# Editing a nanobody against a YCII-related domain

The site posed a problem of mixed chemistry: aromatic and aliphatic side chains on the target's helices and strands lay among acidic residues, so a binder had to cover nonpolar surface without stranding polar groups. The target was a YCII-related domain-containing protein from an unclassified Amycolatopsis, and the binder was a 118-residue nanobody. All structures and effects described here were model predictions, untested by experiment.

Target sequence: MRYLLTLHMNPTLWGTLTDDQKNAVYEGHGDFIKLVTETGEMVETKALAEPATTKTVQVKDGVAQTKTGGYVESEAFLCGYYVVDVESEDRAVELAAKIPDAQYTAVEVRQVVHEG

Starting nanobody: QVKLEESGGGLVQAGGSLRLSCAASGRTELFLSYGWFRQTPGKERELVAAISSEDGSTHYADSVKGRFTISRDNAKSTVYLQMNSLKPEDTAVYYCAARFGFYFVYYWGPGTQVTVSS

This is the structural model for those sequences.
């Protein structure tokens, strides 16, 4: 079963972290990647560009309208993800708890139900 | 602990050259890119040059294109900025930066002063 684990960046929160805390986030992601690579549970991971570069597109009366910024306003921005292949939802949640973002913001866990 | 340390700054006459070095230590394999930024008093840091750790592709600010070259020695975890045809406008504190892939945050060095005299 495949699960999407989504990462969110909160710039205000990041600004409050000490250098030791920032280093722990960096090392924690490294440790997580090593873990899921060695267990064979890693499918893919992607980092996204800065949220300020986001374009939101809507079509109204056949005309595309483009705005800079996200569709939903939030203090935290989607900044990346992991896709893991695991035996259960409980394992996906267990893995999400090992990602450093779970301590500072949150990790969302959502099942992949269709693959193209 | 990840640390970045710049060296090679100093005083140089206009038209001269300098080579800045940035030594990265600690776990460096998760940085997606390295960059050089510069800052003059009262202004925000501006990107000067960047190099991807993944494919070695480079990007330059328009103000330095053709004059500055960023490069990387993977074996030594060292990033260089070769600065040629220096101008007084290039006077600034130069910072080495490394970008962690999941966030738009940089790990920074303490900076090195470059002063270009007329």

Numbering is sequential along each chain rather than by an antibody scheme. The starting binder used CDR1 and its N terminus against the helical stretch around target Y26, while CDR3 also reached the strands. Each candidate was built on and compared with the reference, the best design up to that point.

## F31Y+F100L

Binder F31 in CDR1 lay against target Y26, and F100 in CDR3 against Y26 and H29. For F31Y+F100L, predicted affinity fell relative to the reference. The candidate could not be placed reliably, and the effects of the added hydroxyl and the lost ring were inseparable.

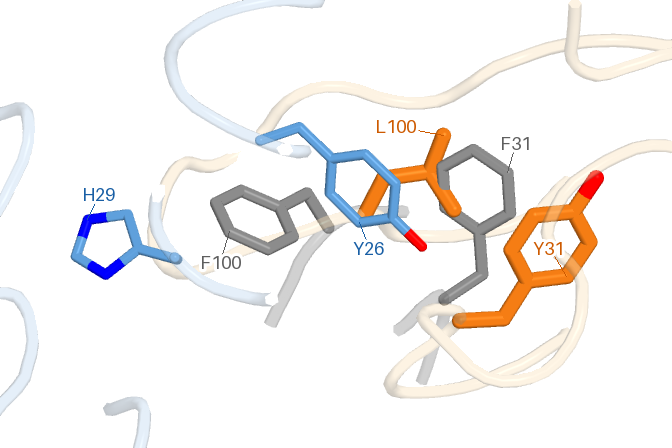
F31Y+F100L near target Y26 and H29, with old side chains gray, new ones orange and target residues blue. Dashes in these pictures mark polar contacts in a single prediction; some don't hold up in repeat predictions, and the text doesn't count them.

## V105A

Binder V105 in CDR3 rested on target W14. V105A appeared to impair predicted binding. No dependable pose emerged; alanine may have given up contact with the indole while offering no polar interaction in return.

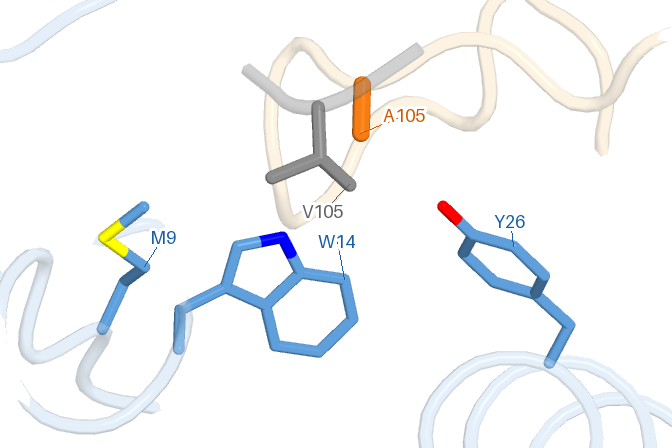
V105A near target M9, W14 and Y26.

## G101M

Binder G101 in CDR3 only grazed target A47. With G101M, modelled engagement with the target intensified, and this candidate became the reference. Methionine also only grazed A47, while binder R27 shifted its contacts away from target Y26 and Q1 gained a backbone hydrogen bond to target E27. Local contacts did not explain the gain, though replacing glycine may have restrained the loop.

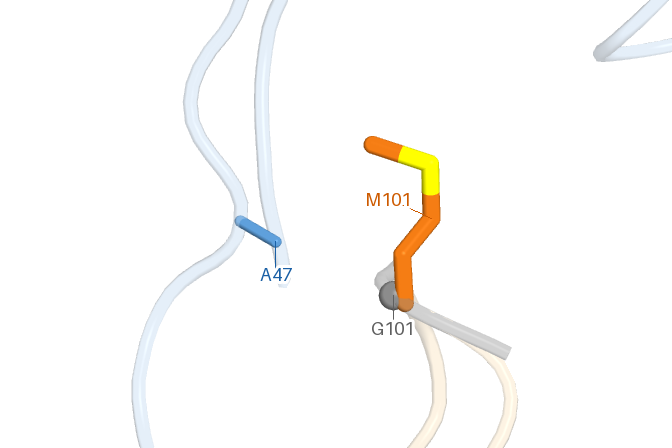
G101M near target A47.

## F100H

Binder F100 lay against target Y26 and H29. F100H was predicted to be a much worse binder. Its position on the target was uncertain, but the result suggested that a smaller, polar ring was a poor substitute for phenyl here.

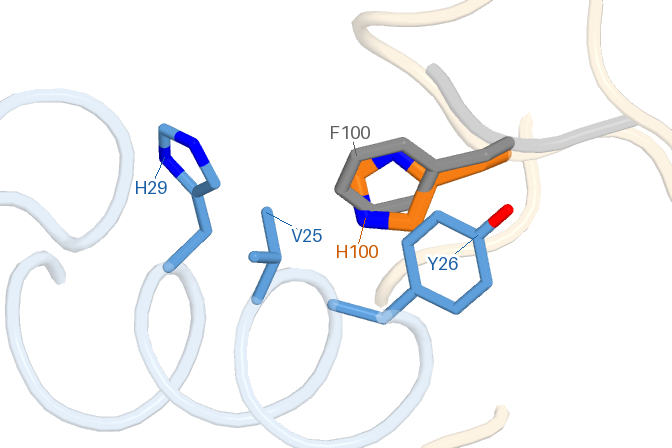
F100H near target V25, Y26 and H29.

## F100K+Y106G

Binder F100 contacted target Y26 and H29, whereas Y106 merely brushed Y26. Once F100K+Y106G was introduced, the predicted interaction weakened greatly. No reliable pose was obtained. A charge among the rings, a looser CDR3 backbone, or both could have been responsible.

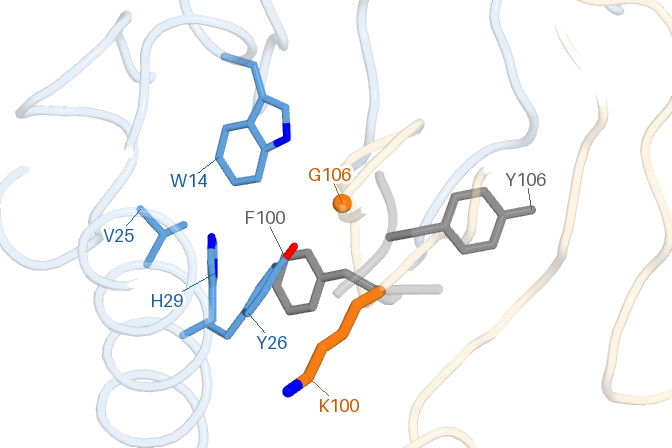
F100K+Y106G near target W14, V25, Y26 and H29.

## F102I

Binder F102 in CDR3 reached target L7, H29, A47, C79, G80 and Y82, mostly on the strands. For F102I, predicted affinity stayed about level, and the reference was kept. Isoleucine retained only H29, but binder F31 and V105 gained contact with target Y26, and binder F104 with C79. These adjustments may have offset the smaller hydrophobic side chain.

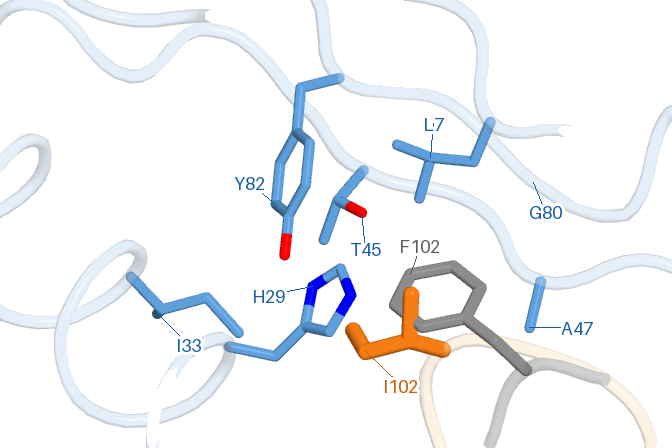
F102I near target L7, H29, A47, G80 and Y82.

## M101E+F104N

Binder M101 grazed target A47, and F104 covered the target segment from L48 to P51. M101E+F104N appeared to impair predicted binding severely. The candidate had no trustworthy pose. Glutamate may have been costly beside a largely nonpolar strand surface, although neither edit was isolated.

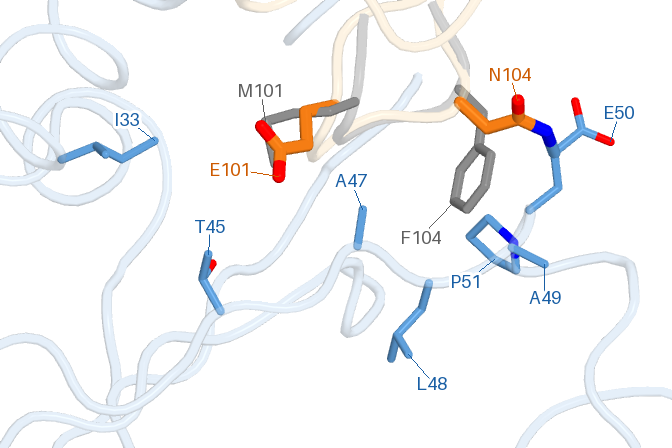
M101E+F104N near target A47, L48, A49, E50 and P51.

## F100L

Binder F100 spanned target Y26 and H29. With F100L alone, modelled engagement faded. Leucine kept Y26 but lost H29, and binder Y103 no longer rested against target C79 and D101. Hydrophobicity alone seemed insufficient, with the flat phenyl ring probably fitting better against both target rings.

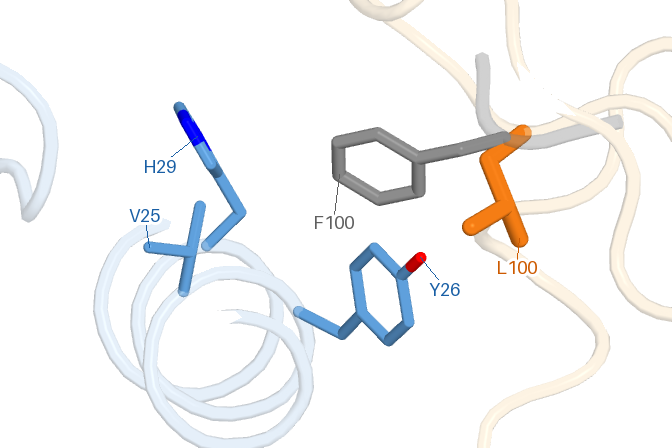
F100L near target V25, Y26 and H29.

## F100K+Y106D

Binder F100 touched target Y26 and H29, and Y106 had marginal contact with Y26. F100K+Y106D was predicted to be a far poorer binder. It could not be positioned with confidence. Both edits put charge near aromatic surface, where shedding water was plausibly expensive.

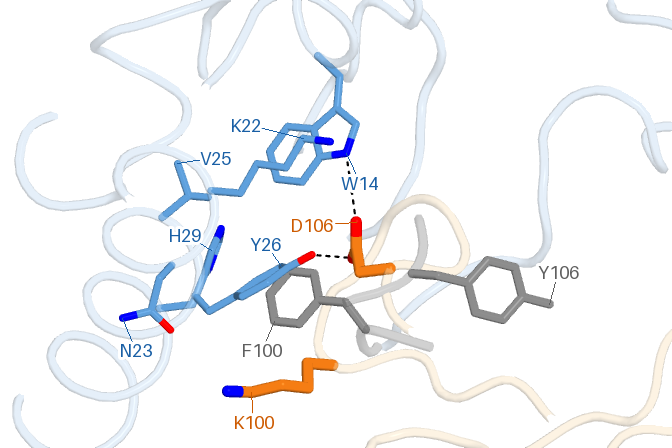
F100K+Y106D near target W14, V25, Y26 and H29.

## L30V+Y103I

Binder L30 in CDR1 touched target G30. Binder Y103 lay among target M9, W14, V25, C79 and D101 and hydrogen-bonded to H29 and D101. Once L30V+Y103I was introduced, the predicted interaction persisted essentially unaltered, and the reference stood. Valine met target H29, and isoleucine kept only M9. New contacts elsewhere, including a backbone hydrogen bond from binder V2 to target E27, may have compensated for the tyrosine.

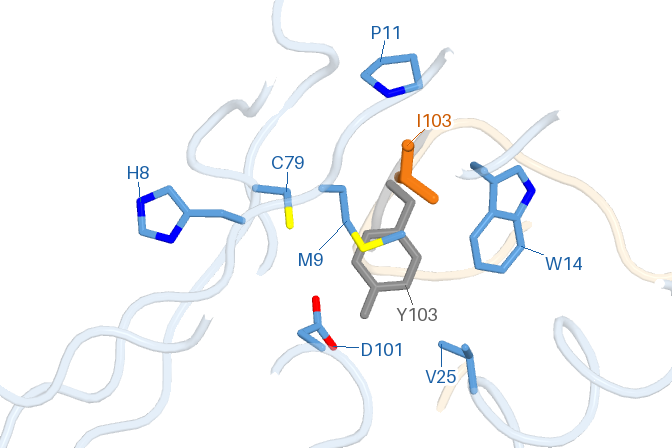
Y103I near target M9, W14, V25, C79 and D101.

## R27K+F100G

Binder R27 in CDR1 touched target E27 and G30 and formed a salt bridge with D31, while F100 contacted Y26 and H29. For R27K+F100G, predicted affinity fell. Lysine preserved the salt bridge but not the other contacts, glycine scarcely reached Y26, and binder Y103 lost its hydrogen bond to target H29. Either edit could have contributed, and the contacts did not explain why this pair cost less than F100H.

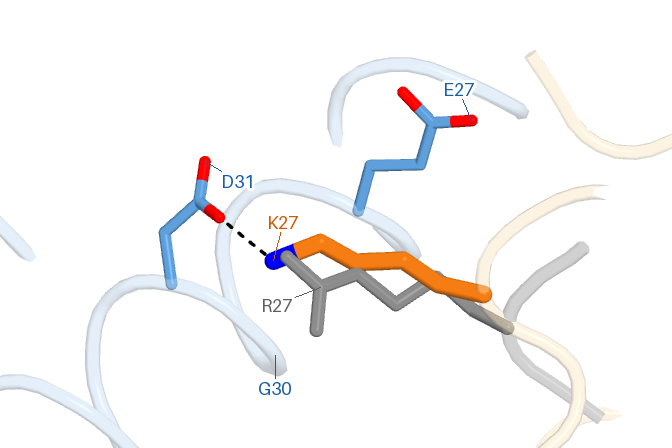
R27K near target E27, G30 and D31.

## L30T+F102D

Binder L30 touched target G30, and F102 occupied the patch around target L7, A47 and Y82. L30T+F102D appeared to impair modelled binding greatly. No credible pose was found. A carboxylate on this mostly nonpolar patch was the likelier cause, though L30T could not be excluded.

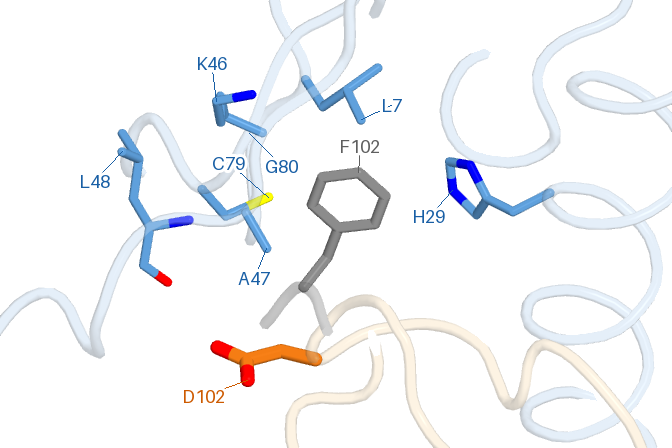
F102D near target L7, H29, A47, C79 and G80.

## Y103T+V105I

Binder Y103 lay between target M9, W14 and their neighbors, with hydrogen bonds to H29 and D101; V105 also touched W14. With Y103T+V105I, predicted engagement faded. Both new residues contacted only W14. Threonine may have supplied too little nonpolar bulk, or isoleucine may have fitted poorly at position 105.

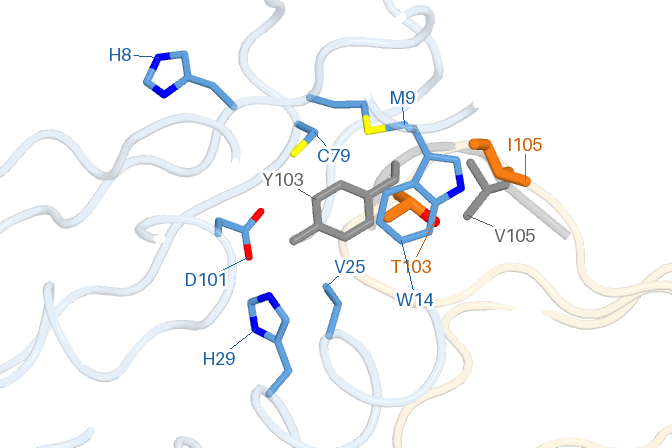
Y103T+V105I near target M9, W14, V25, H29 and D101.

## F102T

Binder F102 contacted target H29 and the strand residues L7, A47, C79, G80 and Y82. F102T was predicted to be a worse binder. Threonine kept H29 and Y82, and binder Q1 lost its backbone hydrogen bond to target E27. Since isoleucine had been tolerated with sparser contacts, hydrophobic character probably mattered more here than the ring itself.

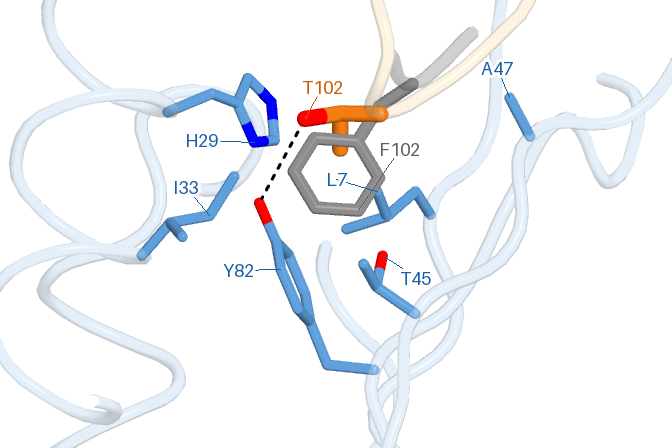
F102T near target L7, H29, A47 and Y82, with the old binder superimposed on the new pose.

## F104N+V105S

Binder F104 covered target L48, A49, E50 and P51, and V105 rested on W14. Once F104N+V105S was introduced, the predicted interaction strengthened, and both edits entered the reference. Asparagine hydrogen-bonded to target E50, serine to W14 and Y26, and binder Y106 gained a backbone hydrogen bond to Y26. Small polar groups apparently found suitable partners, although neither edit could be credited alone. F104N had also accompanied M101E, so that earlier loss probably reflected the glutamate or the absence of V105S.

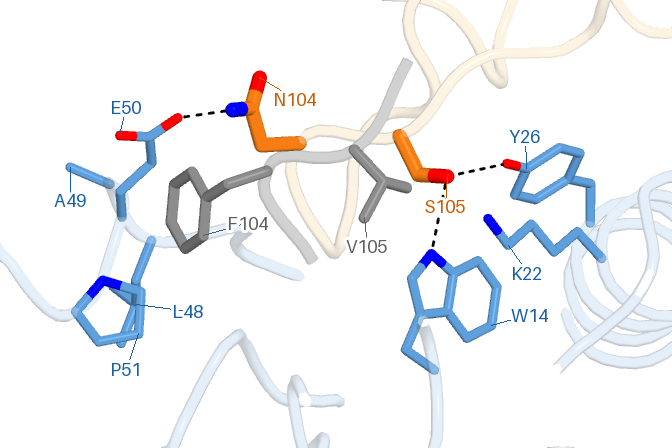
F104N+V105S near target W14, Y26, L48, A49, E50 and P51.

## L30G+L32T

In CDR1, binder L30 touched target G30, while L32 had no lasting target contact. For L30G+L32T, predicted affinity rose, and the pair was carried forward. Glycine just reached target I33, and threonine remained off the interface. Binder E29 gained contact with target G30, while binder R27 lost its salt bridge to target E27 and approached the like-charged K34. These mixed changes did not explain the gain; CDR1 may have settled into a more favorable conformation.

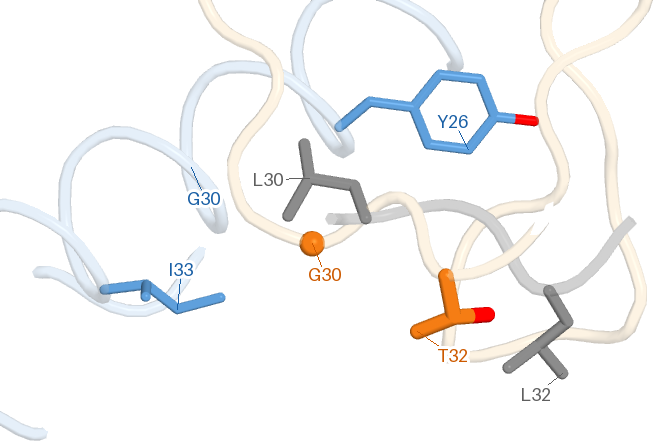
L30G+L32T near target Y26, G30 and I33.

## R27H+N104W

Binder R27 touched target E27, G30 and K34 and formed a salt bridge with D31; N104 hydrogen-bonded to target E50. R27H+N104W appeared to impair predicted binding sharply. Histidine kept only E27. Tryptophan spread over target A49 to P51 and F77 to C79 and hydrogen-bonded to the L48 and A49 backbone, but binder S105 and Y106 lost contacts with target Y26. The broader footprint apparently failed to repay these losses and that of the D31 salt bridge.

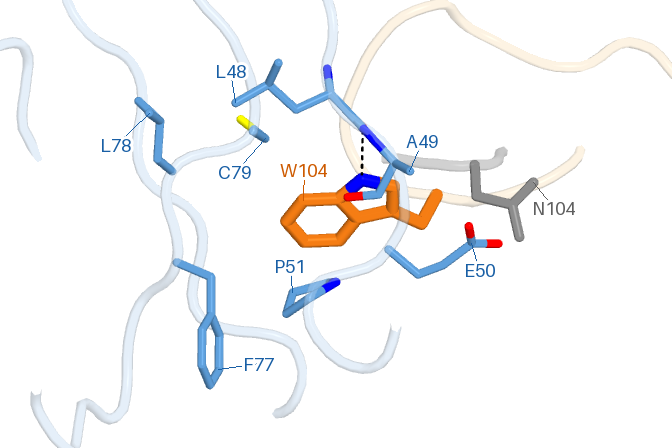
N104W near target L48, A49, E50, P51, F77, L78 and C79.

## S105I

Binder S105 touched target W14 and Y26 and hydrogen-bonded to Y26. With S105I, modelled engagement faded markedly. Isoleucine touched both rings but could not form that bond, and the hydrogen bonds from binder Y103 to target H29 and from binder N104 to target E50 also disappeared. The serine hydroxyl and its small size probably supported the surrounding polar network.

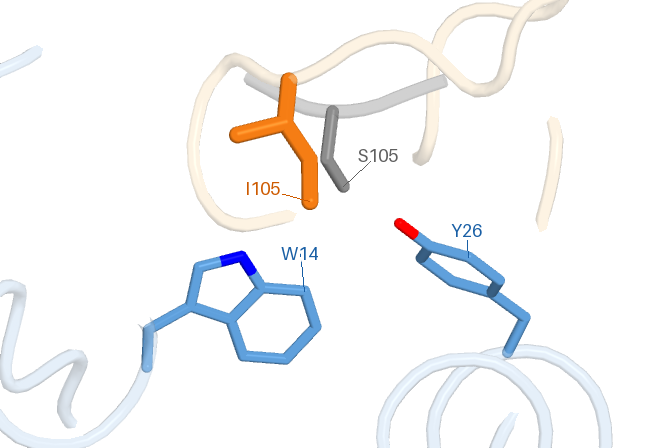
S105I near target W14 and Y26.

## F100V+Y107Q

Binder F100 lay against target Y26 and H29, and Y107 against N23 and Y26. F100V+Y107Q was predicted to be a much weaker binder. Valine retained only Y26, glutamine hardly reached N23 or Y26, and binder F31 and S105 also lost packing against Y26. Removing both rings probably loosened the cluster around this target tyrosine.

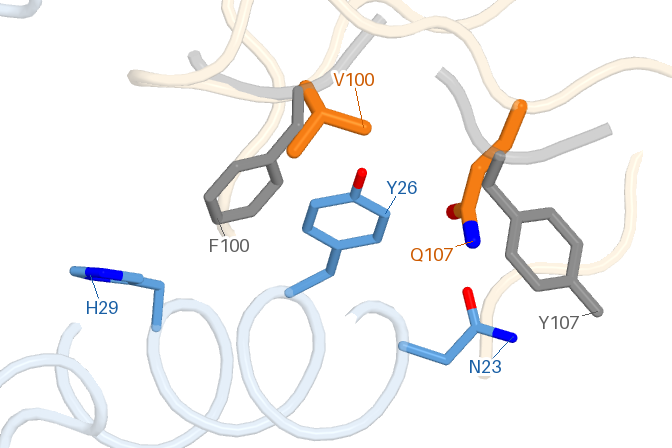
F100V+Y107Q near target N23, Y26 and H29.

## The final design and what the predictions favored

The best design came from the L30G+L32T candidate and carried L30G+L32T+G101M+F104N+V105S. It was predicted to bind far better than the starting nanobody, with a confidently modelled interface.

Final nanobody: QVKLEESGGGLVQAGGSLRLSCAASGRTEGFTSYGWFRQTPGKERELVAAISSEDGSTHYADSVKGRFTISRDNAKSTVYLQMNSLKPEDTAVYYCAARFMFYNSYYWGPGTQVTVSS

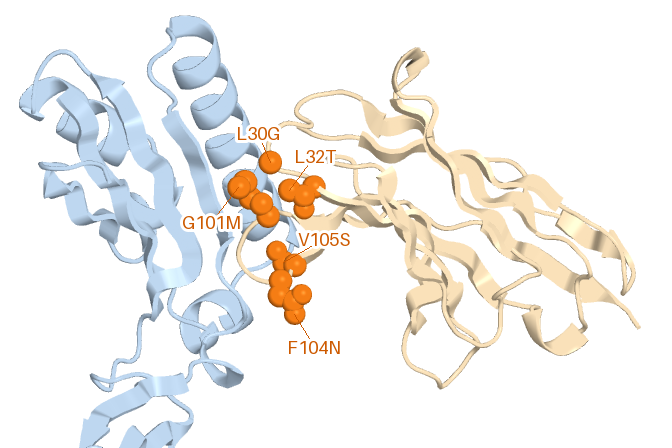
The final complex, with the target pale blue, the binder pale orange and side chains that differ from the start as orange spheres.

The predictions favored an interface carried mainly by CDR3 and centered on target Y26 and H29. Phenylalanine was preferred at binder position 100, where every candidate with a replacement lost ground. Binder F31 and Y107 completed the cluster around Y26, although neither was edited alone. Position 102 suited a hydrophobic side chain, phenylalanine or isoleucine, facing the target strands. Tyrosine at 103 hydrogen-bonded to target H29 and D101, but isoleucine was tolerated alongside L30V.

Beside this core, the predictions favored methionine over glycine at binder position 101 and a small polar pair at 104 and 105: asparagine for target E50, and serine for W14 and Y26. In CDR1, they favored glycine at 30 together with threonine at 32, and retention of R27 opposite target D31. They argued against a polar residue at 100 or 102, alanine or isoleucine at 105, and combinations that introduced charge into CDR3. A larger contact area alone did not ensure better predicted binding.